# Side-chain changes in a minibinder against CzcR

The starting design was a 90-residue minibinder that laid two helices against the HTH-type transcriptional regulator CzcR. All structures and binding effects described here were predicted by computation, and none was measured.

Target sequence: MEMRHVKTFCAIVKYGNFSKAAHALGYAQSTVTAHMKALENDLHIPLFDRLGKKVLLTKAGHQFHPYALELLSIYEKAQEIPQNTDYLEGTLSITSNESLAVYRLPQLLRTYKQKNPKVNIVLETNTNEQALQKLREGETDVVFIIGESIEHNDFITRTFSNETFGWILPAYSAAHTNPFQLLQETQFIFTEQSCGYRTMVDRFLRQSGNIPAKTFETSNVEVIKQSVMCELGISILPYIVVQESCQKEQLCFQPIETPSVIQSHVIYHKSRWISPVLQSFLSLLEPD

Starting binder sequence: SKEEVDREILAVLREARRLIEKLQKRYRPYFRNLRERVREELRKRGIDDPEEVEREYEKAYKALFKRYRKESRKIRVKHKKRIQEILENS

Backbone model:
């Protein structure tokens, strides 16, 4: 079984088409077909159903795909072993919740890049669920999520930060202002259901006995911030999202006691080899 | 798309922000100086009790905030309506 054949398999699955995979890899389509025939012969099973023009995985193809991704990930990491150089080379793939990517990661990545100037950083934002799936499948090296602590048999989870939550209120709201009284004039702006802390916010509001009558929902935290700055609503967000705006007196923050602990987590695979590139990154997250 | 809707909303919010910031700049000295003005008014009446000063400050602050919110109302109503129209058309 050759790794270039495994790479070709993953490309066909990614692009859904033998021709597109060939183009992406810089091969003739006949080469891609030959790679798949060789791989299927080596495994003694068909991985694709060749019905019409559409590429369909067999049951065995679906079962093989996560292993193929893991093999490719390990192979690429093995090629990153440095040869007598002062600086690490390679690629660090990070998948993060959007709020963490905007408000916590930039300083960390600046420090990492200064120490490791030759490393290519690939940062992608996804929902918590999608990020964990990418980690399981070997498509990313490390994941950052915000939410309740979740234990997984396959992962190491470390708390990166404790997240303070509070009411996000218009400028000049007094510290003693009851935010539920402001809701009589305005609306509550929710993050969407896939947000790692939406359930906690829903529970907080329910337990207080004050369910907002007027609501507005968005997946974009910046829309929430700007709406509150324009006095078009109030919300509940982590302090990191609004810290600078509060310091500039553009918003007010009134802390709450959350019904569950919400933290930022760094997550990586438990049994997967940790490359020097990833190890250098993880070392920046250790407490000291 | 959701990205286009968000972009349109953010454009409306940028306009509203400029108007709100003008109003905030006008009100900022009144908010920042309010505690001292309350303390001085109570002193003229012979009152130095810190709890009474704080109580009167809270009343004055709520009144000032209400006046500020009244002046921002036209800006808030106009831009809320524009955002609602964007959401209804998506």
């Amino acid at each position: 079984m050759e790794m270039r054949h495994v790479k070709t398999f993953c490309a066909i699955v990614k692009y859904g088409n033998f021709s597109k995979a060939a183009h992406a890899l810089g091969y003739a389509q006949s080469t891609v077909t030959a790679h798949m025939k060789a791989l299927e012969n080596d495994l003694h099973i068909p991985l694709f159903d060749r019905l019409g023009k559409k590429v369909l995985l067999t049951k065995a193809g679906h079962q093989f795909h996560p292993y193929a991704l893991e093999l490719l990930s390990i192979y690429e990491k093995a090629q990153e072993i440095p040869q007598n150089t002062d600086y690490l080379e390679g690629t660090l793939s990070i998948t993060s919740n959007e709020s963490l990517a905007v408000y916590r990661l930039p300083q960390l990545l600046r420090t990492y890049k200064q120490k490791n100037p030759k490393v290519n950083i690939v940062l992608e934002t996804n929902t918590n669920e999608q990020a964990l799936q990418k980690l399981r499948e070997g498509e990313t090296d490390v994941v950052f999520i915000i939410g309740e602590s979740i234990e997984h048999n396959d992962f190491i989870t470390r708390t990166f930060s404790n997240e303070t939550f509070g009411w996000i209120l218009p400028a000049y709201s007094a510290a003693h202002t009851n935010p539920f009284q402001l809701l009589q004039e305005t609306q509550f702006i929710f993050t969407e259901q896939s947000c790692g802390y939406r359930t906690m916010v829903d529970r907080f509001l329910r337990q207080s006995g004050n369910i907002p009558a007027k609501t507005f929902e968005t997946s974009n935290v910046e829309v929430i911030k700007q709406s509150v700055m324009c006095e078009l609503g109030i919300s509940i967000l982590p302090y990191i999202v609004v810290q600078e705006s509060c310091q500039k007196e553009q918003l007010c923050f009134q802390p709450i006691e959350t019904p569950s602990v919400i933290q930022s987590h760094v997550i990586y695979h438990k049994s997967r080899w940790i490359s020097p590139v990833l190890q250098s990154f993880l070392s920046l997250l250790e407490p000291d | 798309s959701k990205e286009e809707v968000d972009r349109e909303i953010l454009a409306v919010l940028r306009e509203a922000r400029r108007l709100i910031e003008k109003l905030q700049k006008r009100y900022r000295p009144y908010f920042r100086n309010l505690r001292e003005r309350v303390r001085e008014e109570l002193r003229k009446r012979g009152i130095d009790d810190p709890e009474e000063v704080e109580r009167e400050y809270e009343k004055a602050y709520k009144a000032l905030f209400k006046r500020y919110r009244k002046e921002s109302r036209k800006i808030r109503v106009k831009h809320k309506k524009r955002i609602q129209e964007i959401l209804e058309n998506s």

Residues numbered up to 90 belong to the binder, and higher numbers to the target. Helix 1 ran along the target helix spanning E222 to C230, touching it through D6, L10, L13, A16, R17 and I20, while R28 and R32 formed salt bridges with E249. Residues from both helices surrounded the target's loop residue Y172, and helix 2 also met E185 and E231 through R69. Each step was compared with the template, the best design up to that point.

## Step 1: R17E and R69D

Together, R17E and R69D caused a large predicted loss. R17 had hydrogen-bonded to Q226 and rested against M229 and C230, and R69 had paired with E185 and E231. The variant could not be placed reliably, so its contacts are unknown, but an aspartate facing two glutamates would probably be repelled.

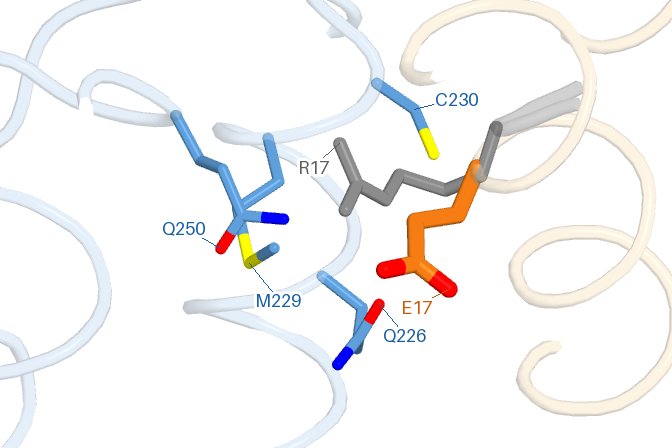
R17E near target Q226, M229, C230 and Q250, with the old side chain gray, the new one orange and target residues blue. These views use one predicted model apiece and draw its polar contacts as dashes; some don't hold up in repeat predictions, and the text doesn't count them.

## Step 2: I9F, R76E and K80L

A large predicted loss followed I9F, R76E and K80L. F9 lay more fully against F216 and V223 than I9 had, and L80 removed a positive charge near K214, both seemingly helpful. However, E76 kept only the L232 contact and left E231. Bringing an acid near that glutamate may have outweighed the rest.

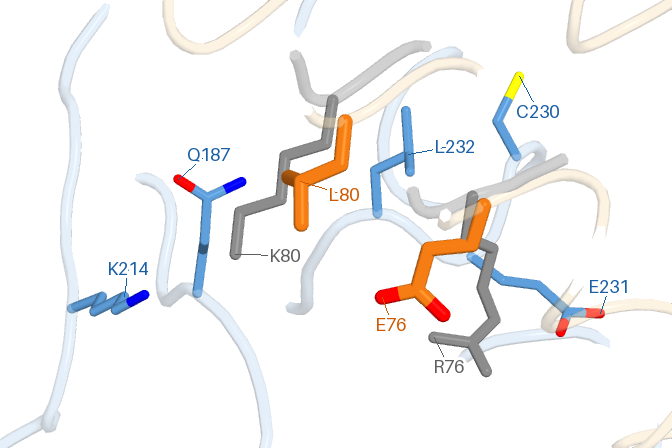
R76E and K80L with target Q187, K214, C230, E231 and L232.

## Step 3: D6N, R17Y and E58A

The combination of D6N, R17Y and E58A produced a predicted gain and became the template. N6 stayed against N220 and V223 and added a hydrogen bond to S219. Y17 gave up the arginine's bond to Q226, but its ring covered M229 and C230 and reached Q250. A58 only grazed H176, which E58 had leaned on. Broader aromatic packing and the removal of two acids near an acid-rich surface are both plausible causes.

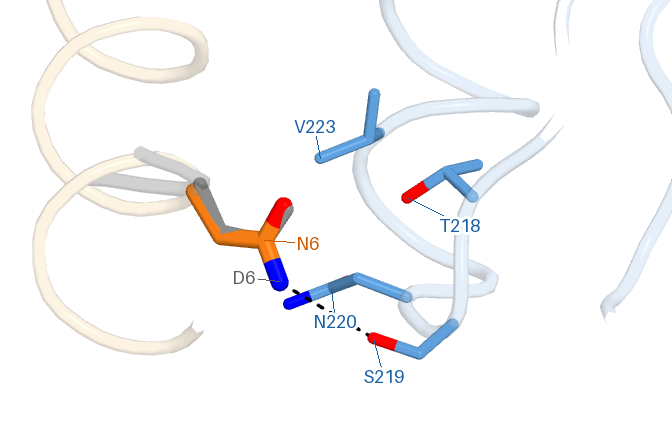
D6N beside target T218, S219, N220 and V223.

## Step 4: L13N, R32N and A58Y

With L13N, R32N and A58Y, the design suffered a large predicted loss. L13 had sat among V223, Q226, S227 and C230; asparagine bonded to S227 but lost V223. N32 dropped the salt bridge to E249. Y58 gained packing and a backbone hydrogen bond at H176, which apparently could not repay the lost ion pair and the polar group in a leucine's place.

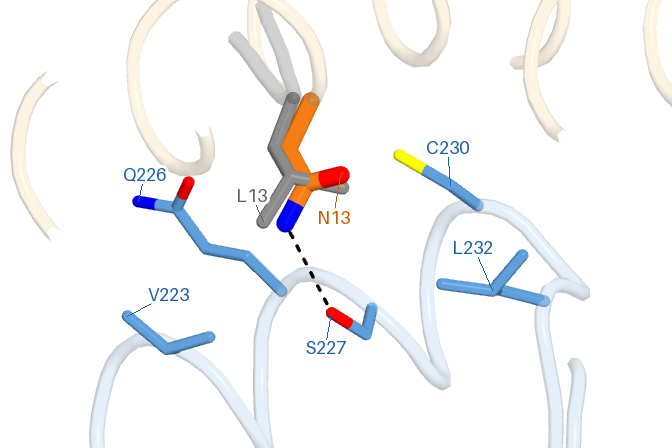
L13N among target V223, Q226, S227, C230 and L232.

## Step 5: Y61H and H79Y

Y61H and H79Y yielded a predicted gain, and both were carried into the template. H61 preserved the tyrosine's hydrogen bond to the Y172 backbone and its contact with A174. It traded packing on Y172 for S173 and H176, and also hydrogen-bonded to H176. Y79 merely brushed L232, where H79 had made no lasting contact. The compact, polar ring at 61 therefore seems the likelier contributor, although it was not tested alone.

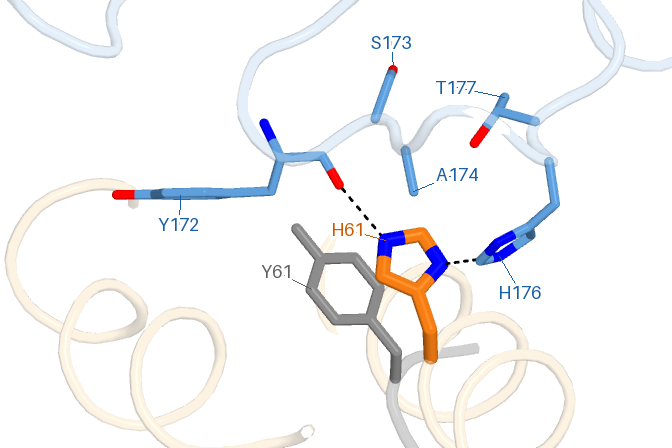
Y61H against the target loop of Y172, S173, A174, H176 and T177.

## Step 6: S72T, Q84D and E88A

Predicted binding was essentially unchanged by S72T, Q84D and E88A, and the template stood. T72 replaced the serine's hydrogen bond to E231 with packing on the same residue, suggesting that this bond was dispensable. Positions 84 and 88 stayed clear of the target.

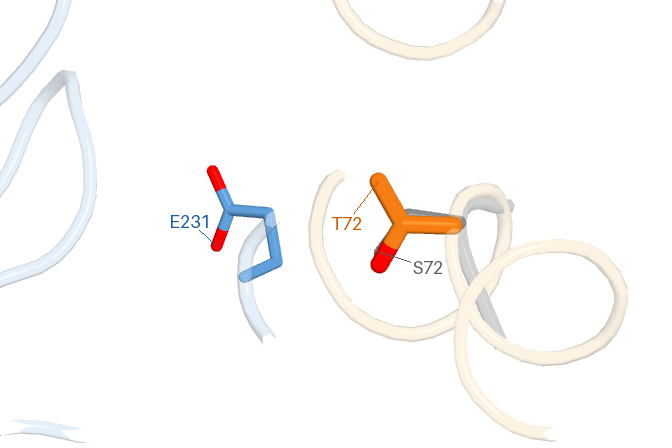
S72T next to target E231.

## Step 7: K2R and F31L

The pair K2R and F31L brought a predicted loss. R2 kept the lysine's salt bridge to E192, and L31 still touched Y172. Elsewhere, Y17 left Q250 and Q24 left A171, while R76 gained a salt bridge to E231. Leucine may support Y172 less well than an aromatic ring does, but the contacts give no clear explanation.

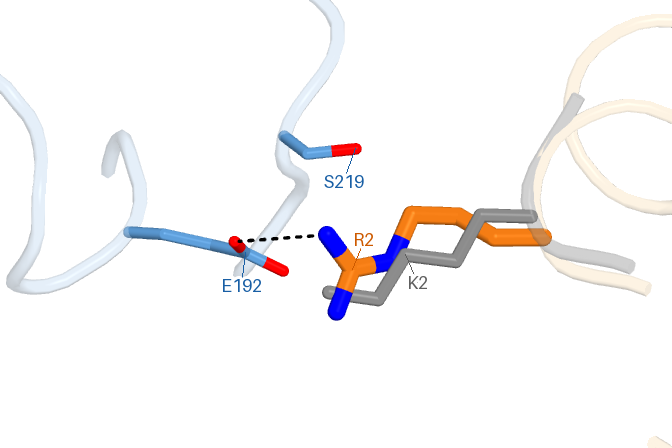
K2R with target E192 and S219.

## Step 8: E40R and Q84D

E40R and Q84D made no appreciable predicted difference and were not retained. Neither position held a steady target contact before or after, which probably explains why even a charge reversal was tolerated.

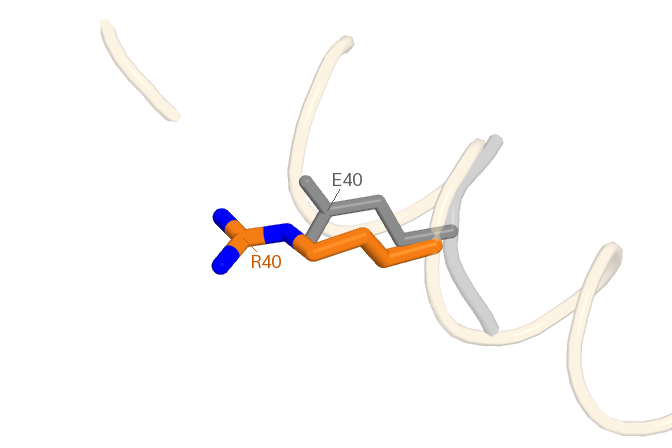
E40R, with no target residue close enough to be drawn.

## Step 9: L10I, Q24E and L87G

Introducing L10I, Q24E and L87G led to a large predicted loss. L10 had spanned E222, V223 and Q226, whereas the differently branched isoleucine reached only V223. E24 kept the glutamine's contacts with A171 and Y172 but put a negative charge near E231. G87 had no side chain to cover F216 and would also tend to loosen the helix. Any of the three could have contributed.

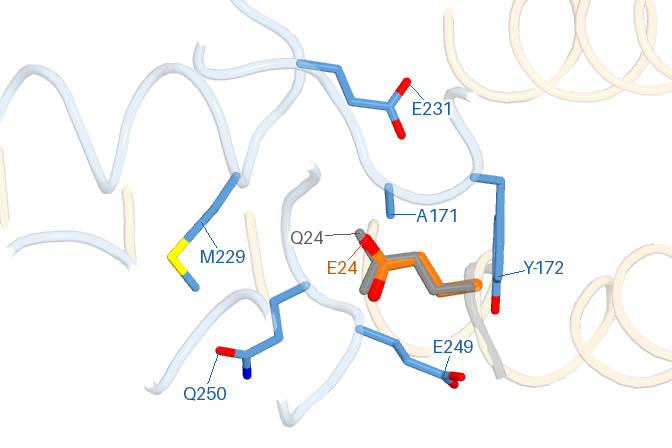
Q24E with target A171, Y172, M229, E231, E249 and Q250.

## Step 10: F65I and Y68L

After F65I and Y68L, predicted binding stayed about level, so the template remained. Both new residues still touched Y172, although I65 lost S173 and L182, and L68 lost the tyrosine's packing and hydrogen bond with E231. Q24 picked up a bond to E231, perhaps in compensation. Aliphatic side chains appeared adequate on this side of Y172.

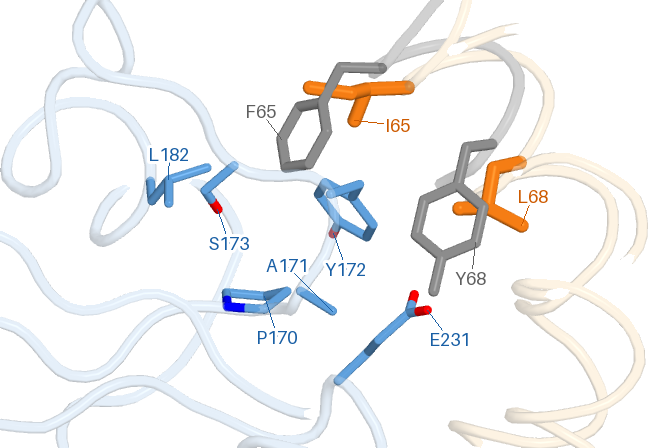
F65I and Y68L with target P170, A171, Y172, S173, L182 and E231.

## Step 11: Y17D, R32G and H61N

Y17D, R32G and H61N resulted in a large predicted loss. D17 scarcely reached M229 and C230 and abandoned Q250. G32 could not pair with E249, and R28 lost that salt bridge too. N61 retained the bond to H176 but lost the histidine's packing and its bond to the Y172 backbone. With several sites weakened at once, no single change could be blamed.

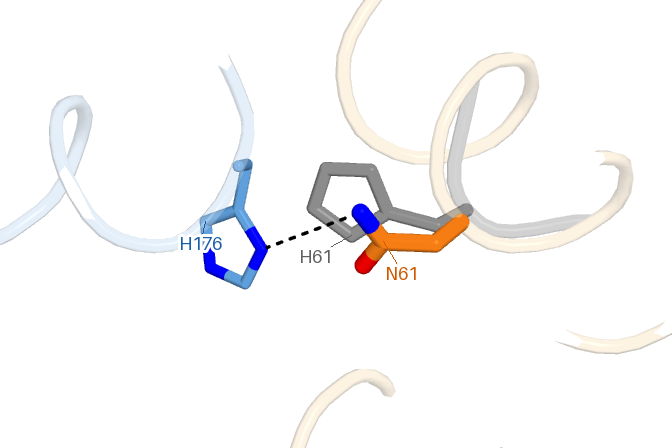
H61N near target H176, with the old binder laid onto the new pose.

## Step 12: Y17N and R28H

A predicted loss accompanied Y17N and R28H. N17 still touched M229 and C230 and hydrogen-bonded to Q226 and the nearby target backbone, but it no longer reached Q250. H28 exchanged the E249 salt bridge for a backbone hydrogen bond with Y172. The new bonds seemingly did not make up for the missing ring and ion pair.

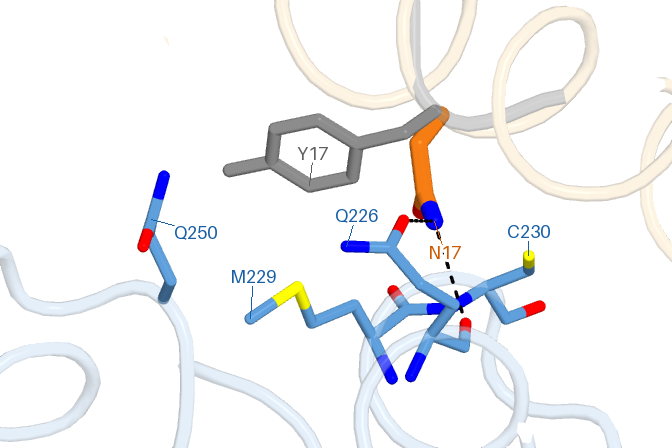
Y17N with target Q226, M229, C230 and Q250.

## Step 13: I9R and R76L

The changes I9R and R76L gave a large predicted loss. I9 had rested on V223, and R76 on E231 and L232; the variant had no dependable placement from which to read new contacts. A charge against valine and a purely nonpolar group beside glutamate could each be a poor match.

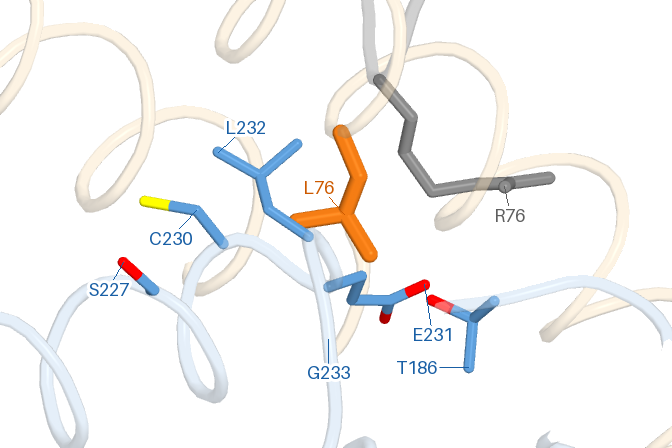
R76L with target T186, S227, C230, E231, L232 and G233, the variant laid onto the earlier design's pose.

## Step 14: Y17R, I20V and H61Q

Combining Y17R, I20V and H61Q incurred a predicted loss. The restored arginine regained its bond to Q226 but lost Q250, and V20 still met C230. Q61 made only glancing contact with Y172 and H176, without the histidine's hydrogen bonds, and Y57 and A58 also came away from H176. This was consistent with a preference for rings at 17 and 61.

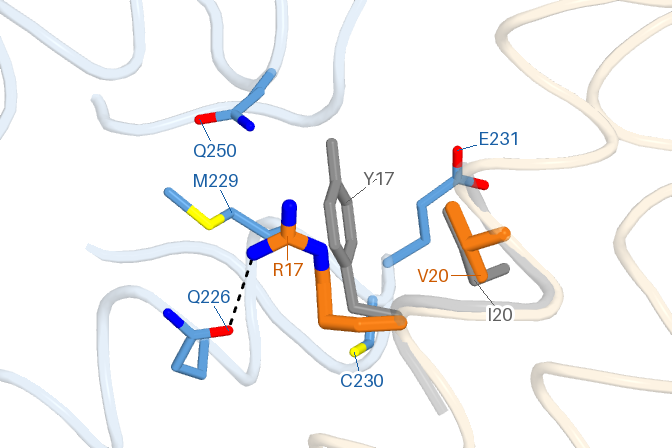
Y17R and I20V with target Q226, M229, C230, E231 and Q250.

## Step 15: K25R, A58P and K80R

K25R, A58P and K80R were roughly neutral in predicted effect and were not kept. R25 lost the lysine's faint touch on Y172, and P58 lay against H176 as alanine had. R80 skimmed L232 and no longer sat close to K214, so that like-charge pairing had probably cost little.

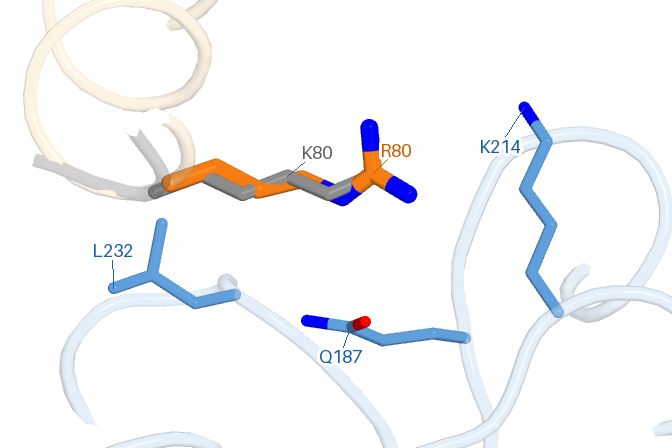
K80R with target Q187, K214 and L232.

## The final design

The best design was the template from step 5, carrying D6N, R17Y, E58A, Y61H and H79Y. It showed a large predicted gain over the start, and its interface was modelled with confidence.

Final binder sequence: SKEEVNREILAVLREAYRLIEKLQKRYRPYFRNLRERVREELRKRGIDDPEEVEREYAKAHKALFKRYRKESRKIRVKYKKRIQEILENS

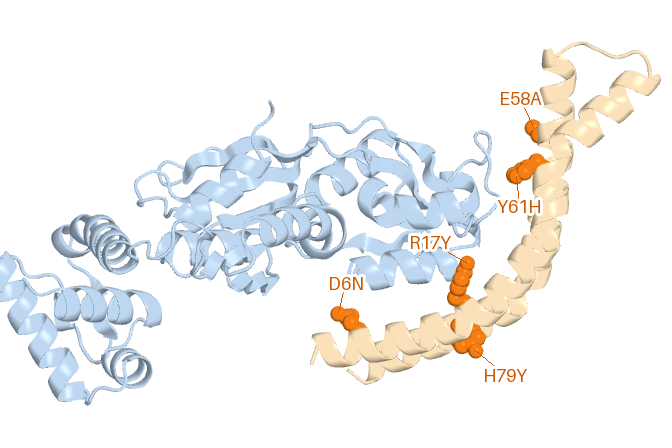
The final complex, with the target pale blue, the binder pale orange and side chains that differ from the start as orange spheres.

## What CzcR asks of a binder

Because changes always came in groups, preferences at single positions remain inferences. Along the target helix from E222 to C230, the predictions favored nonpolar packing from I9, L10 and L13, neutral asparagine at 6, and tyrosine at 17 extending to Q250. At the loop from Y172 to H176, they favored histidine at 61, phenylalanine at 31 and neutral glutamine at 24, while 65 and 68 together accepted aliphatic replacements. The best design also kept arginines at 28 and 32 for E249 and at 69 and 76 around E231, along with L87 over F216. Positions 40, 84 and 88 tolerated the changes tried.

The predictions argued against acids at 17 or facing E231, against removing those arginines, and against trading well-packed side chains for small polar ones, even when new hydrogen bonds formed.